Editing an antibody Fv against a phage tail assembly protein

The target is a phage tail assembly protein: MKTVKLDNPITVEGIEVSELTFRPVKVRDCLAMERAGSSDFEKEVGLIANLASVTKETILELYFADYMKIQEELKVFFPPVTQRT

The starting Fv, with VH and VL each numbered sequentially: VH: QVQLQQSGPRLVRPSQTLSLTCAISGDSVSTPLVAWSWIRQSPSRGLEWLGRTVVGDDWENYYAVSVKSRITVNPDTSRNQFTLQLNSVTPEDTALYYCARTVFSLFYNHGFDYWGQGTLVTVSS VL: QSALTQPASVSGSPGQSITISCTGTSSNVGRPGFLSWYQQHPDKAPKVLLYDASVRASGVSSRFSGSKSGNTASLTISGLQAEDQADYHCSSLDKNYLDVFGGGTKLTVL

Modelled complex:
């Protein structure tokens, strides 16, 4: 489990979110991600939302700097890959 | 195929505003988590990142400390482009200016994967 | 004054290996991820070689490799070829999410 505190808390459905807690990735999460959307962005948002047990809308409301904090903390679960062309 | 096409004047007088445009094809300026940067290069300072714009709650702008009092980077969704404005220029702003793209994604690594062709801007009397 | 320190020049003979260093601080190069390397031939825009210190961009030869330890990243070019003669730049994303570049390294192939 990894908790990321947001520098810019957000409000979703009237509830303030100041941190997100992520569980480790399982193989089933990778499979669900491949079926969830048509774009890499949609797949990524869906995966992050599932790991944090929040809605996609919660992830979409994050400030960019906080999204990058999440990326930095989750990199240990996703070894680097060659960028797509 | 993402392509970045730059345009703008090549000569600017001291104290004026330097304005450059970067037109995008093969992608959208408003693509989520894609950032659009301006970078300049001079023999004395090498490559220098100036700033970026990225879609967020509003458009989120990040600027290098050295220029943040004078710089604006603006997206233009209607023309699928973004612009650089650098106010109060001096001869030290003479440089080769590039626009560049970065994808901020868990599955993509941070880096400038596409660059414009470069615009040499001279600041002199 | 570049935020990241690179040697101004490096040289090598065809077939040799050379290494170019990029040194910063714990606030930039020392952070996990977010370090990239660029090759720039004369009169051309830079081209990305490596992401995250060690991940090759599409189409980049396996002769290019990278590593990072502490606040120093290294680009290694093995089997040096004449076409490798170019400028090489490192870049990092700092703790405030600002991009910073090294001063650049001119590689000469003798």
């Amino acid at each position: 489990m990894k908790t990321v505190k947001l520098d810019n808390p957000i409000t979703v459905e009237g509830i303030e979110v100041s941190e997100l807690t992520f569980r480790p990735v399982k193989v089933r999460d990778c499979l669900a991600m491949e079926r969830a959307g048509s774009s890499d962005f949609e797949k990524e948002v869906g995966l992050i939302a599932n790991l944090a047990s929040v809605t996609k809308e919660t992830i979409l409301e994050l400030y960019f700097a906080d999204y990058m904090k999440i990326q930095e903390e989750l990199k240990v679960f996703f070894p680097p890959v060659t960028q797509r062309t | 195929q993402v392509q970045l096409q730059q345009s703008g004047p090549r000569l600017v007088r001291p104290s004026q505003t330097l304005s450059l445009t970067c037109a995008i094809s093969g992608d959208s300026v408003s693509t989520p988590l894609v950032a659009w940067s301006w970078i300049r290069q001079s023999p004395s300072r090498g490559l220098e990142w100036l700033g970026r714009t990225v879609v967020g709650d509003d458009w989120e702008n990040y600027y290098a400390v050295s220029v943040k009092s004078r710089i604006t980077v603006n997206p233009d969704t209607s023309r699928n482009q973004f612009t650089l404005q650098l106010n109060s220029v001096t001869p030290e702003d003479t440089a080769l200016y590039y626009c560049a793209r970065t994808v901020f994604s868990l599955f993509y690594n941070h880096g400038f994967d596409y660059w414009g062709q470069g615009t040499l801007v001279t600041v002199s009397s | 004054q570049s935020a990241l320190t690179q040697p101004a020049s490096v040289s090598g003979s065809p077939g040799q290996s050379i290494t170019i260093s990029c040194t910063g601080t714990s606030s930039n190069v020392g952070r996990p991820g977010f370090l990239s390397w660029y090759q720039q031939h004369p009169d051309k825009a830079p081209k990305v070689l490596l992401y995250d210190a060690s991940v090759r961009a599409s189409g980049v030869s396996s002769r290019f490799s990278g590593s990072k330890s502490g606040n120093t990243a290294s680009l290694t070019i093995s089997g040096l070829q004449a076409e490798d003669q170019a400028d090489y730049h490192c870049s990092s994303l700092d703790k405030n999410y600002l991009d910073v570049f090294g001063g650049g390294t001119k590689l000469t192939v003798l």

All structures and binding changes described here are computed predictions, not measurements.

Round 1. Two edits come together, VH D58->R in CDR-H2 and VH N109->P in CDR-H3. D58 has no lasting contact with the target, while the backbone of N109 hydrogen-bonds to target Q83. The pair is predicted to bind better, and this variant becomes the parent. VH R58 forms a salt bridge with target E61, hydrogen-bonds to the backbone of E61 and L62, and rests against Y63. VH P109 only grazes target K75 and V81, and VL Y97 gains a hydrogen bond to target E72. A long, positive side chain plausibly suits the acidic E61, but this round cannot divide the credit between the edits.

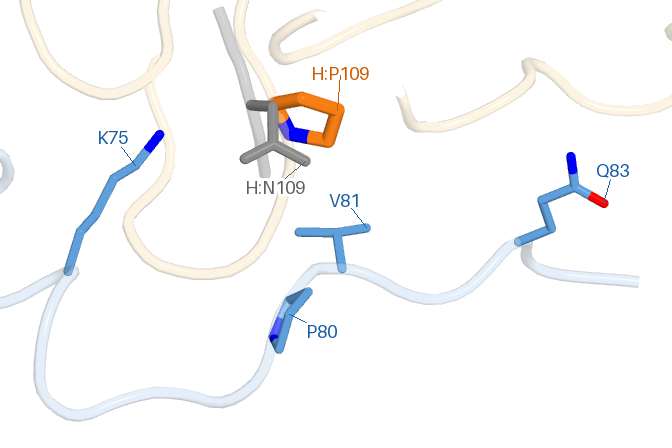
VH N109->P, with the old side chain in gray, the new one in orange, and target K75, P80, V81 and Q83 in blue. Here and below, any dashes link polar atoms that lie close in one sampled model; the text goes by what most predictions agree on, which may be fewer bonds.

Round 2. VH Y108->E replaces a CDR-H3 tyrosine that hydrogen-bonds to target D40 and lies against D40 and R84. Predicted affinity is about the same, and the parent is kept. The glutamate gives up those contacts and merely brushes target K75, while VH R58 loses touch with target Y63. The tyrosine's contacts apparently add little.

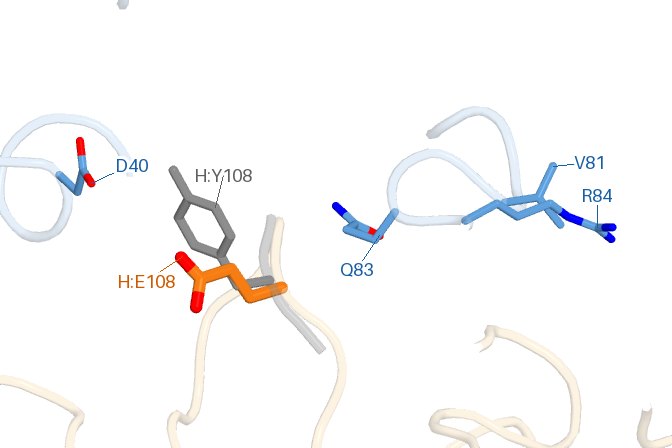
VH Y108->E beside target D40, V81, Q83 and R84.

Round 3. VL F34->Y adds a hydroxyl to a CDR-L1 ring that leans on target E72. The calculation favors the edit, and it is carried forward. The tyrosine stays against target E72, now hydrogen-bonds to it, and also reaches M68. Nearby, VL Y97 trades its contact with target K69 for closer packing against E72. The gain probably comes from giving the carboxylate a hydrogen-bond donor without sacrificing the ring.

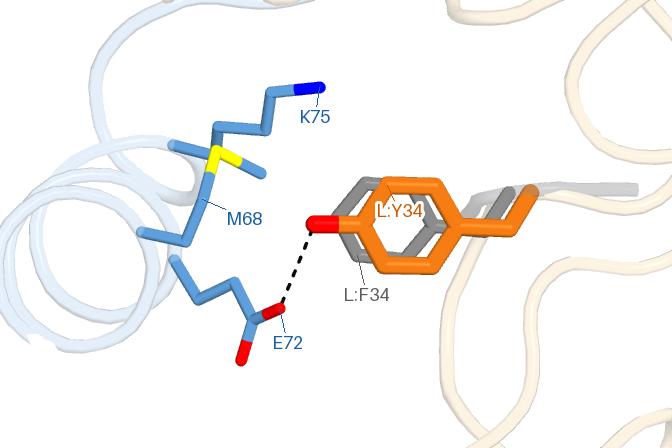
VL F34->Y with target M68, E72 and K75.

Round 4. VL Y97->F takes the hydroxyl off a CDR-L3 tyrosine that contacts target A65, M68 and E72 and hydrogen-bonds to E72. This edit is expected to reduce affinity and is dropped. The phenylalanine still meets target A65 and M68 and picks up K69, but no longer engages E72. Together with round 3, this suggests that tyrosine hydroxyls are valuable partners for that glutamate.

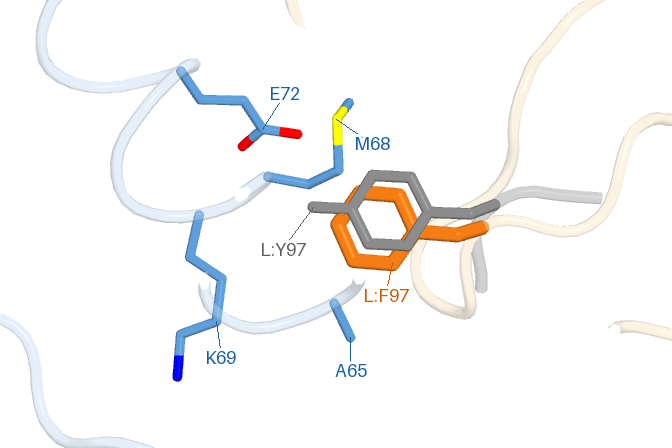
VL Y97->F among target A65, M68, K69 and E72.

Round 5. VH F104->H alters a CDR-H3 residue whose ring sits against target F64 and M68 and whose backbone hydrogen-bonds to target Q71. Predicted affinity is lower, so the phenylalanine stays. Histidine keeps the same partners, so its own contacts do not explain the result. Elsewhere, VL Y34 loses its hydrogen bond to target E72, VL Y97 loses its packing there, and VL Y51 gains contact with target R84. A smaller, more polar ring may be a poorer match for the hydrophobic surface of target F64 and M68.

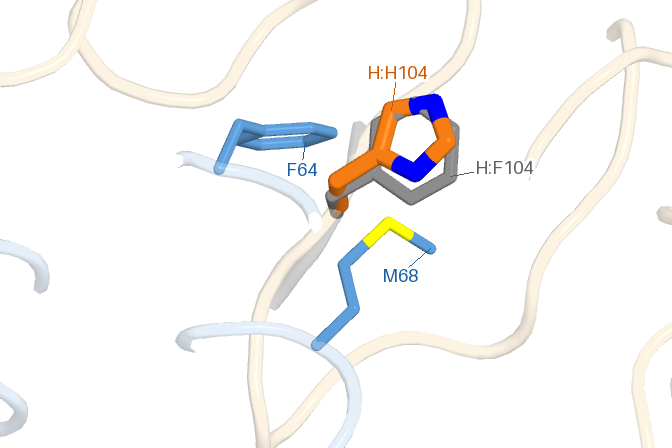
VH F104->H next to target F64 and M68.

Round 6. VH R58->V is combined with VH Y108->D. In the parent, the arginine engages target E61, L62 and Y63, and the tyrosine lies along target R84. The combination is disfavored by the calculation, and neither edit is kept. Valine makes no sustained contact, and neighboring VH D57 loses target L60. The new aspartate forms a salt bridge with target R84 but also sits near the like charge of target D40. Loss of the arginine's network is a likely cause, although the repulsion could contribute.

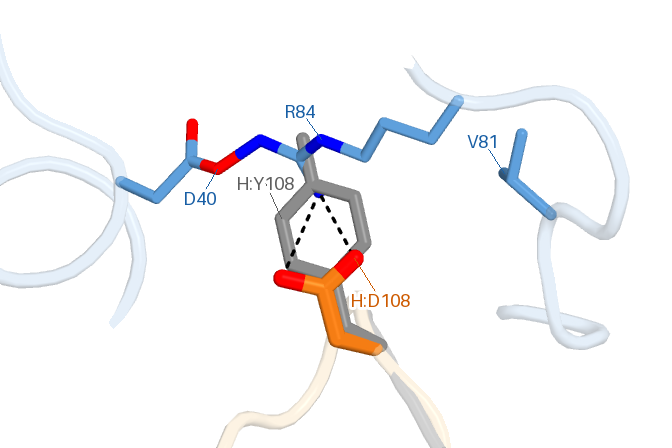
VH Y108->D with target D40, V81 and R84.

Round 7. VH F107->V shrinks a CDR-H3 side chain that touches target M33, E44 and F78. The variant is predicted to bind about as well as the parent, which remains in place. Valine retains target F78, loses M33 and E44, and gains both packing and a backbone-to-backbone hydrogen bond with V81. VH D113 also forms a salt bridge with target R84. The new interactions may offset the loss of the ring.

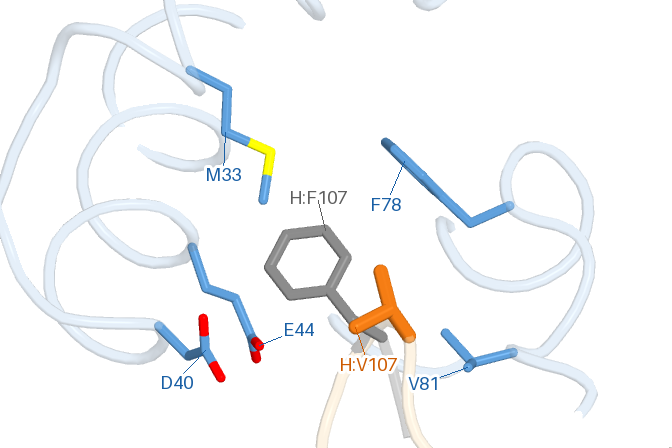
VH F107->V amid target M33, D40, E44, F78 and V81.

Round 8. VH E60->Y changes a CDR-H2 glutamate that lies against target Y63 and F64 and hydrogen-bonds to the F64 backbone. The variant is predicted to bind worse and is set aside. Tyrosine keeps the packing and hydrogen bond with target F64 but loses Y63. Its neighbors are affected too: VH D57 moves off target L60 and E61, and VH R58 loses its hydrogen bond to the E61 backbone. The bulky ring seems to unsettle the fit of the loop.

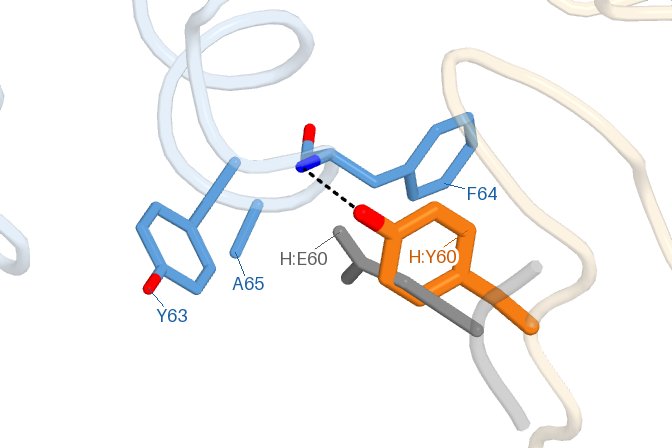
VH E60->Y beside target Y63, F64 and A65.

Round 9. VH E60->I puts a branched, nonpolar side chain in place of the same glutamate, the partner of target Y63 and F64. Predicted affinity falls, and the parent stands. Isoleucine touches only target F64 and cannot make the side-chain hydrogen bond, while VH D57 and R58 lose the same contacts as in round 8. Since tyrosine keeps that hydrogen bond and still fares worse, the glutamate's shape and its contact with target Y63 probably matter as well.

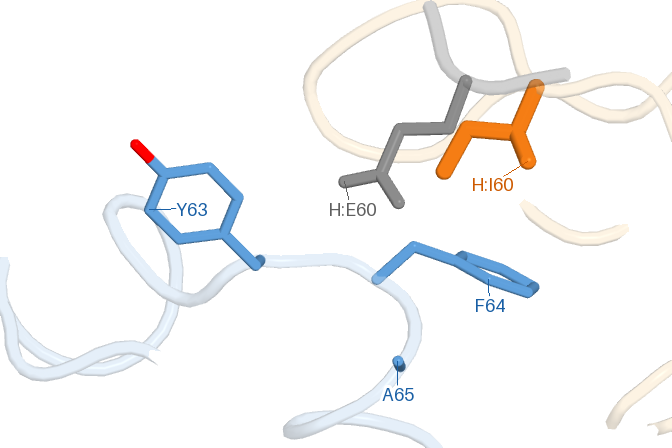
VH E60->I with target Y63, F64 and A65.

Round 10. VH R58->L exchanges the arginine that pairs with target E61, hydrogen-bonds to the E61 and L62 backbone, and contacts Y63. The calculation disfavors the edit, so arginine is retained. Leucine finds no stable partner on the target, and no other contacts change. This isolates position 58 and supports the inference that the arginine's reach, charge and hydrogen bonds are useful here.

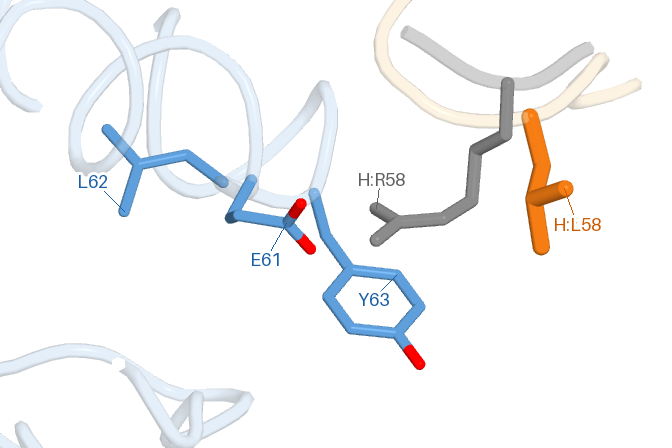
VH R58->L near target E61, L62 and Y63.

Round 11. VH Y108->F removes the hydroxyl from the tyrosine lying along target R84. Affinity is expected to be essentially unchanged, and the edit is not adopted. Phenylalanine keeps the contact with R84, while VH F107 loses target E44. Unlike the hydroxyl of VL Y97, this one appears dispensable, which shows how much the same edit depends on its surroundings.

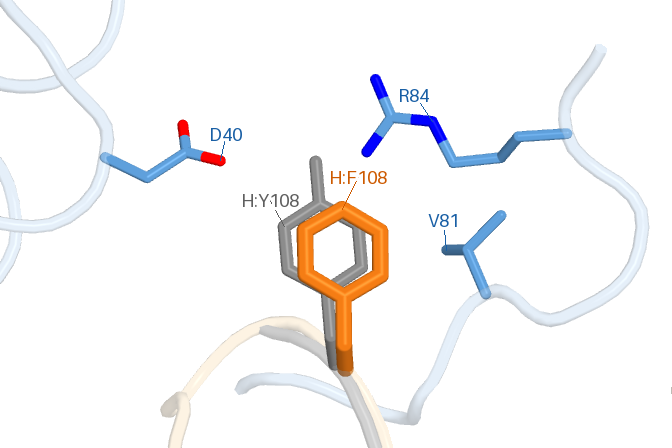
VH Y108->F alongside target D40, V81 and R84.

Round 12. VH G56->I introduces a side chain at a CDR-H2 glycine that has no regular contact with the target. Predicted affinity is much higher, and the variant becomes the parent. Isoleucine nestles among target F41, L60, F64 and Y67, while VH F107 loses target E44 and VL Y34 loses target M68. The large gain most likely comes from covering a hydrophobic patch that glycine cannot reach, next to the surface already held by VH L33.

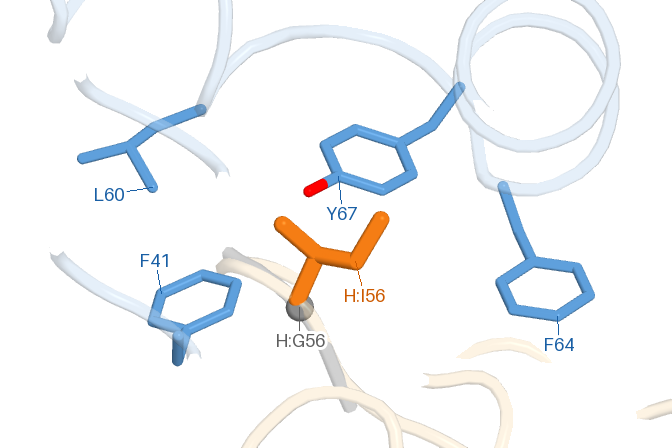
VH G56->I with target F41, L60, F64 and Y67.

Round 13. VL R56->D reverses the charge of a CDR-L2 residue that only skims target T82. The calculation shows no clear preference, and the parent is kept. Aspartate contacts target T82 and R84 and forms a salt bridge with R84. On a loop near the end of the target chain, such a pair may barely repay the cost of shedding water.

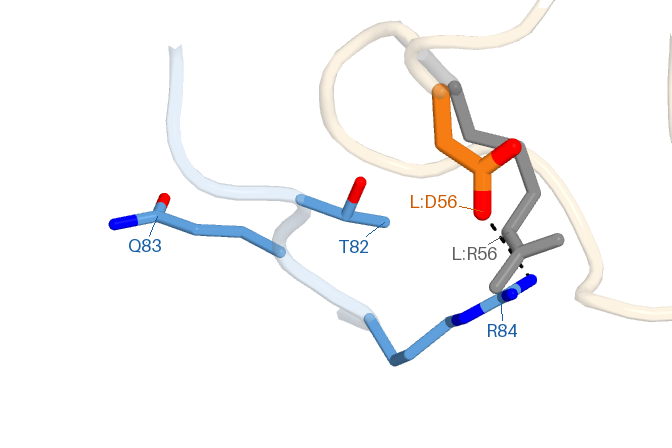
VL R56->D beside target T82, Q83 and R84.

Round 14. VH Y108->Q replaces a tyrosine that, in the current parent, hydrogen-bonds to target D40 and touches V81 and R84. Predicted binding holds level, so the tyrosine stays. Glutamine makes only glancing contact with target D40 and K75, and VH F107 regains target E44. As in round 2, the ring does not seem to be needed.

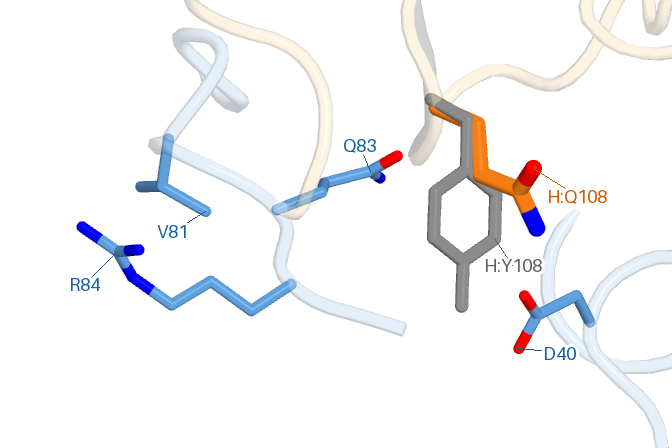
VH Y108->Q near target D40, V81, Q83 and R84.

Round 15. VH E60->L places leucine where glutamate contacts target Y63 and F64 and hydrogen-bonds to the F64 backbone. This variant is predicted to bind far worse and is discarded. Leucine keeps only the packing against F64. VH V54 loses target F64, and VH I56 loses target L60 and Y67. A new backbone hydrogen bond from VH S105 to target K75 and renewed contact between VH F107 and target E44 do not compensate. The glutamate probably helps seat CDR-H2, and disturbing it may cost more now that I56 depends on that placement.

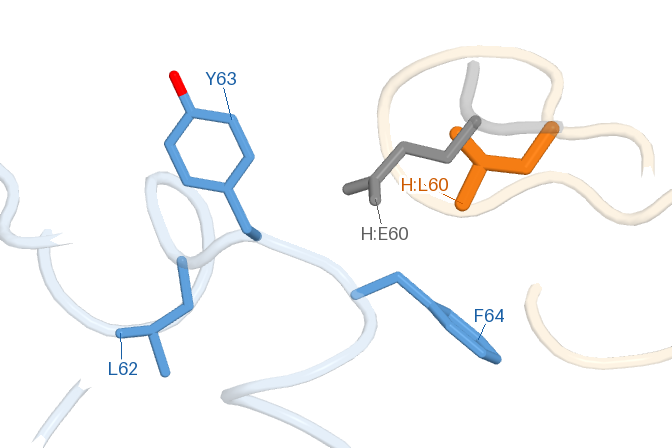
VH E60->L with target L62, Y63 and F64.

Round 16. VH Y108->H is paired with VL S58->T in CDR-L2. The tyrosine engages target D40, V81 and R84, whereas the serine has no consistent contact. Expected affinity is about equal to the parent's, and neither edit is carried forward. Histidine preserves only the hydrogen bond to target D40, threonine lightly brushes target T82 through T85, and VH F107 regains target E44. Both positions look tolerant, although opposing effects could be canceling.

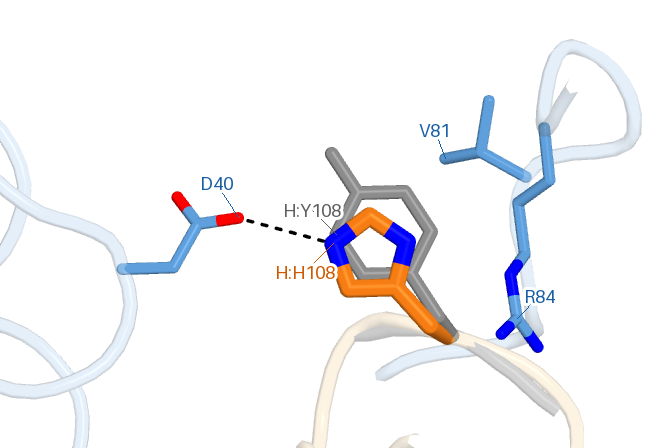
VH Y108->H next to target D40, V81 and R84.

The best design is the parent from round 12, which carries VH G56->I, VH D58->R, VH N109->P and VL F34->Y. It is predicted to bind far better than the starting Fv, and its interface is modelled with confidence.

Its sequence is: VH: QVQLQQSGPRLVRPSQTLSLTCAISGDSVSTPLVAWSWIRQSPSRGLEWLGRTVVIDRWENYYAVSVKSRITVNPDTSRNQFTLQLNSVTPEDTALYYCARTVFSLFYPHGFDYWGQGTLVTVSS VL: QSALTQPASVSGSPGQSITISCTGTSSNVGRPGYLSWYQQHPDKAPKVLLYDASVRASGVSSRFSGSKSGNTASLTISGLQAEDQADYHCSSLDKNYLDVFGGGTKLTVL

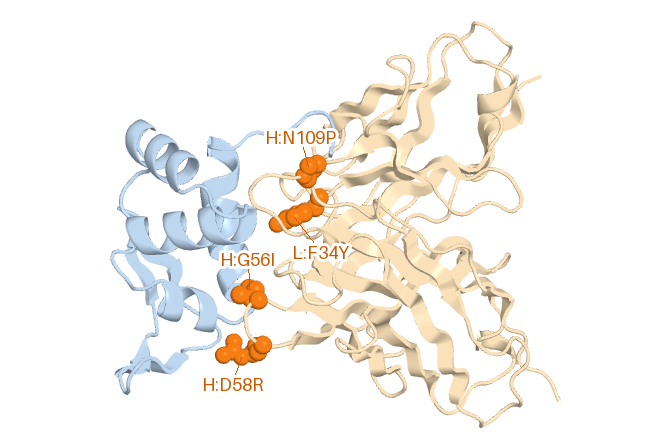
The final complex, with the target in pale blue, the Fv in pale orange, and the side chains that differ from the start as orange spheres.

The predictions favor a binder that covers the hydrophobic helical surface formed by target F41, L60, F64, Y67 and M68. An aliphatic isoleucine at VH 56 gives the largest gain, and phenylalanine is preferred to histidine at VH 104. VH L33 and L106 also make broad contact with the target, though neither is varied. Around this surface, the calculation favors specific polar partners: arginine at VH 58 for target E61 and the adjacent backbone, glutamate at VH 60 for target Y63 and the F64 backbone, and tyrosines at VL 34 and VL 97 for target E72.

The edits to avoid, by these predictions, are nonpolar replacements for VH R58, aliphatic or aromatic replacements for VH E60, and removal of the hydroxyls facing target E72. VH 108 accepts varied side chains, the edits at VH 107 and VL 56 make little difference, and the separate contribution of VH P109 is unknown. Added contacts with the target loop around V81 and R84, even a salt bridge, bring no clear predicted gain.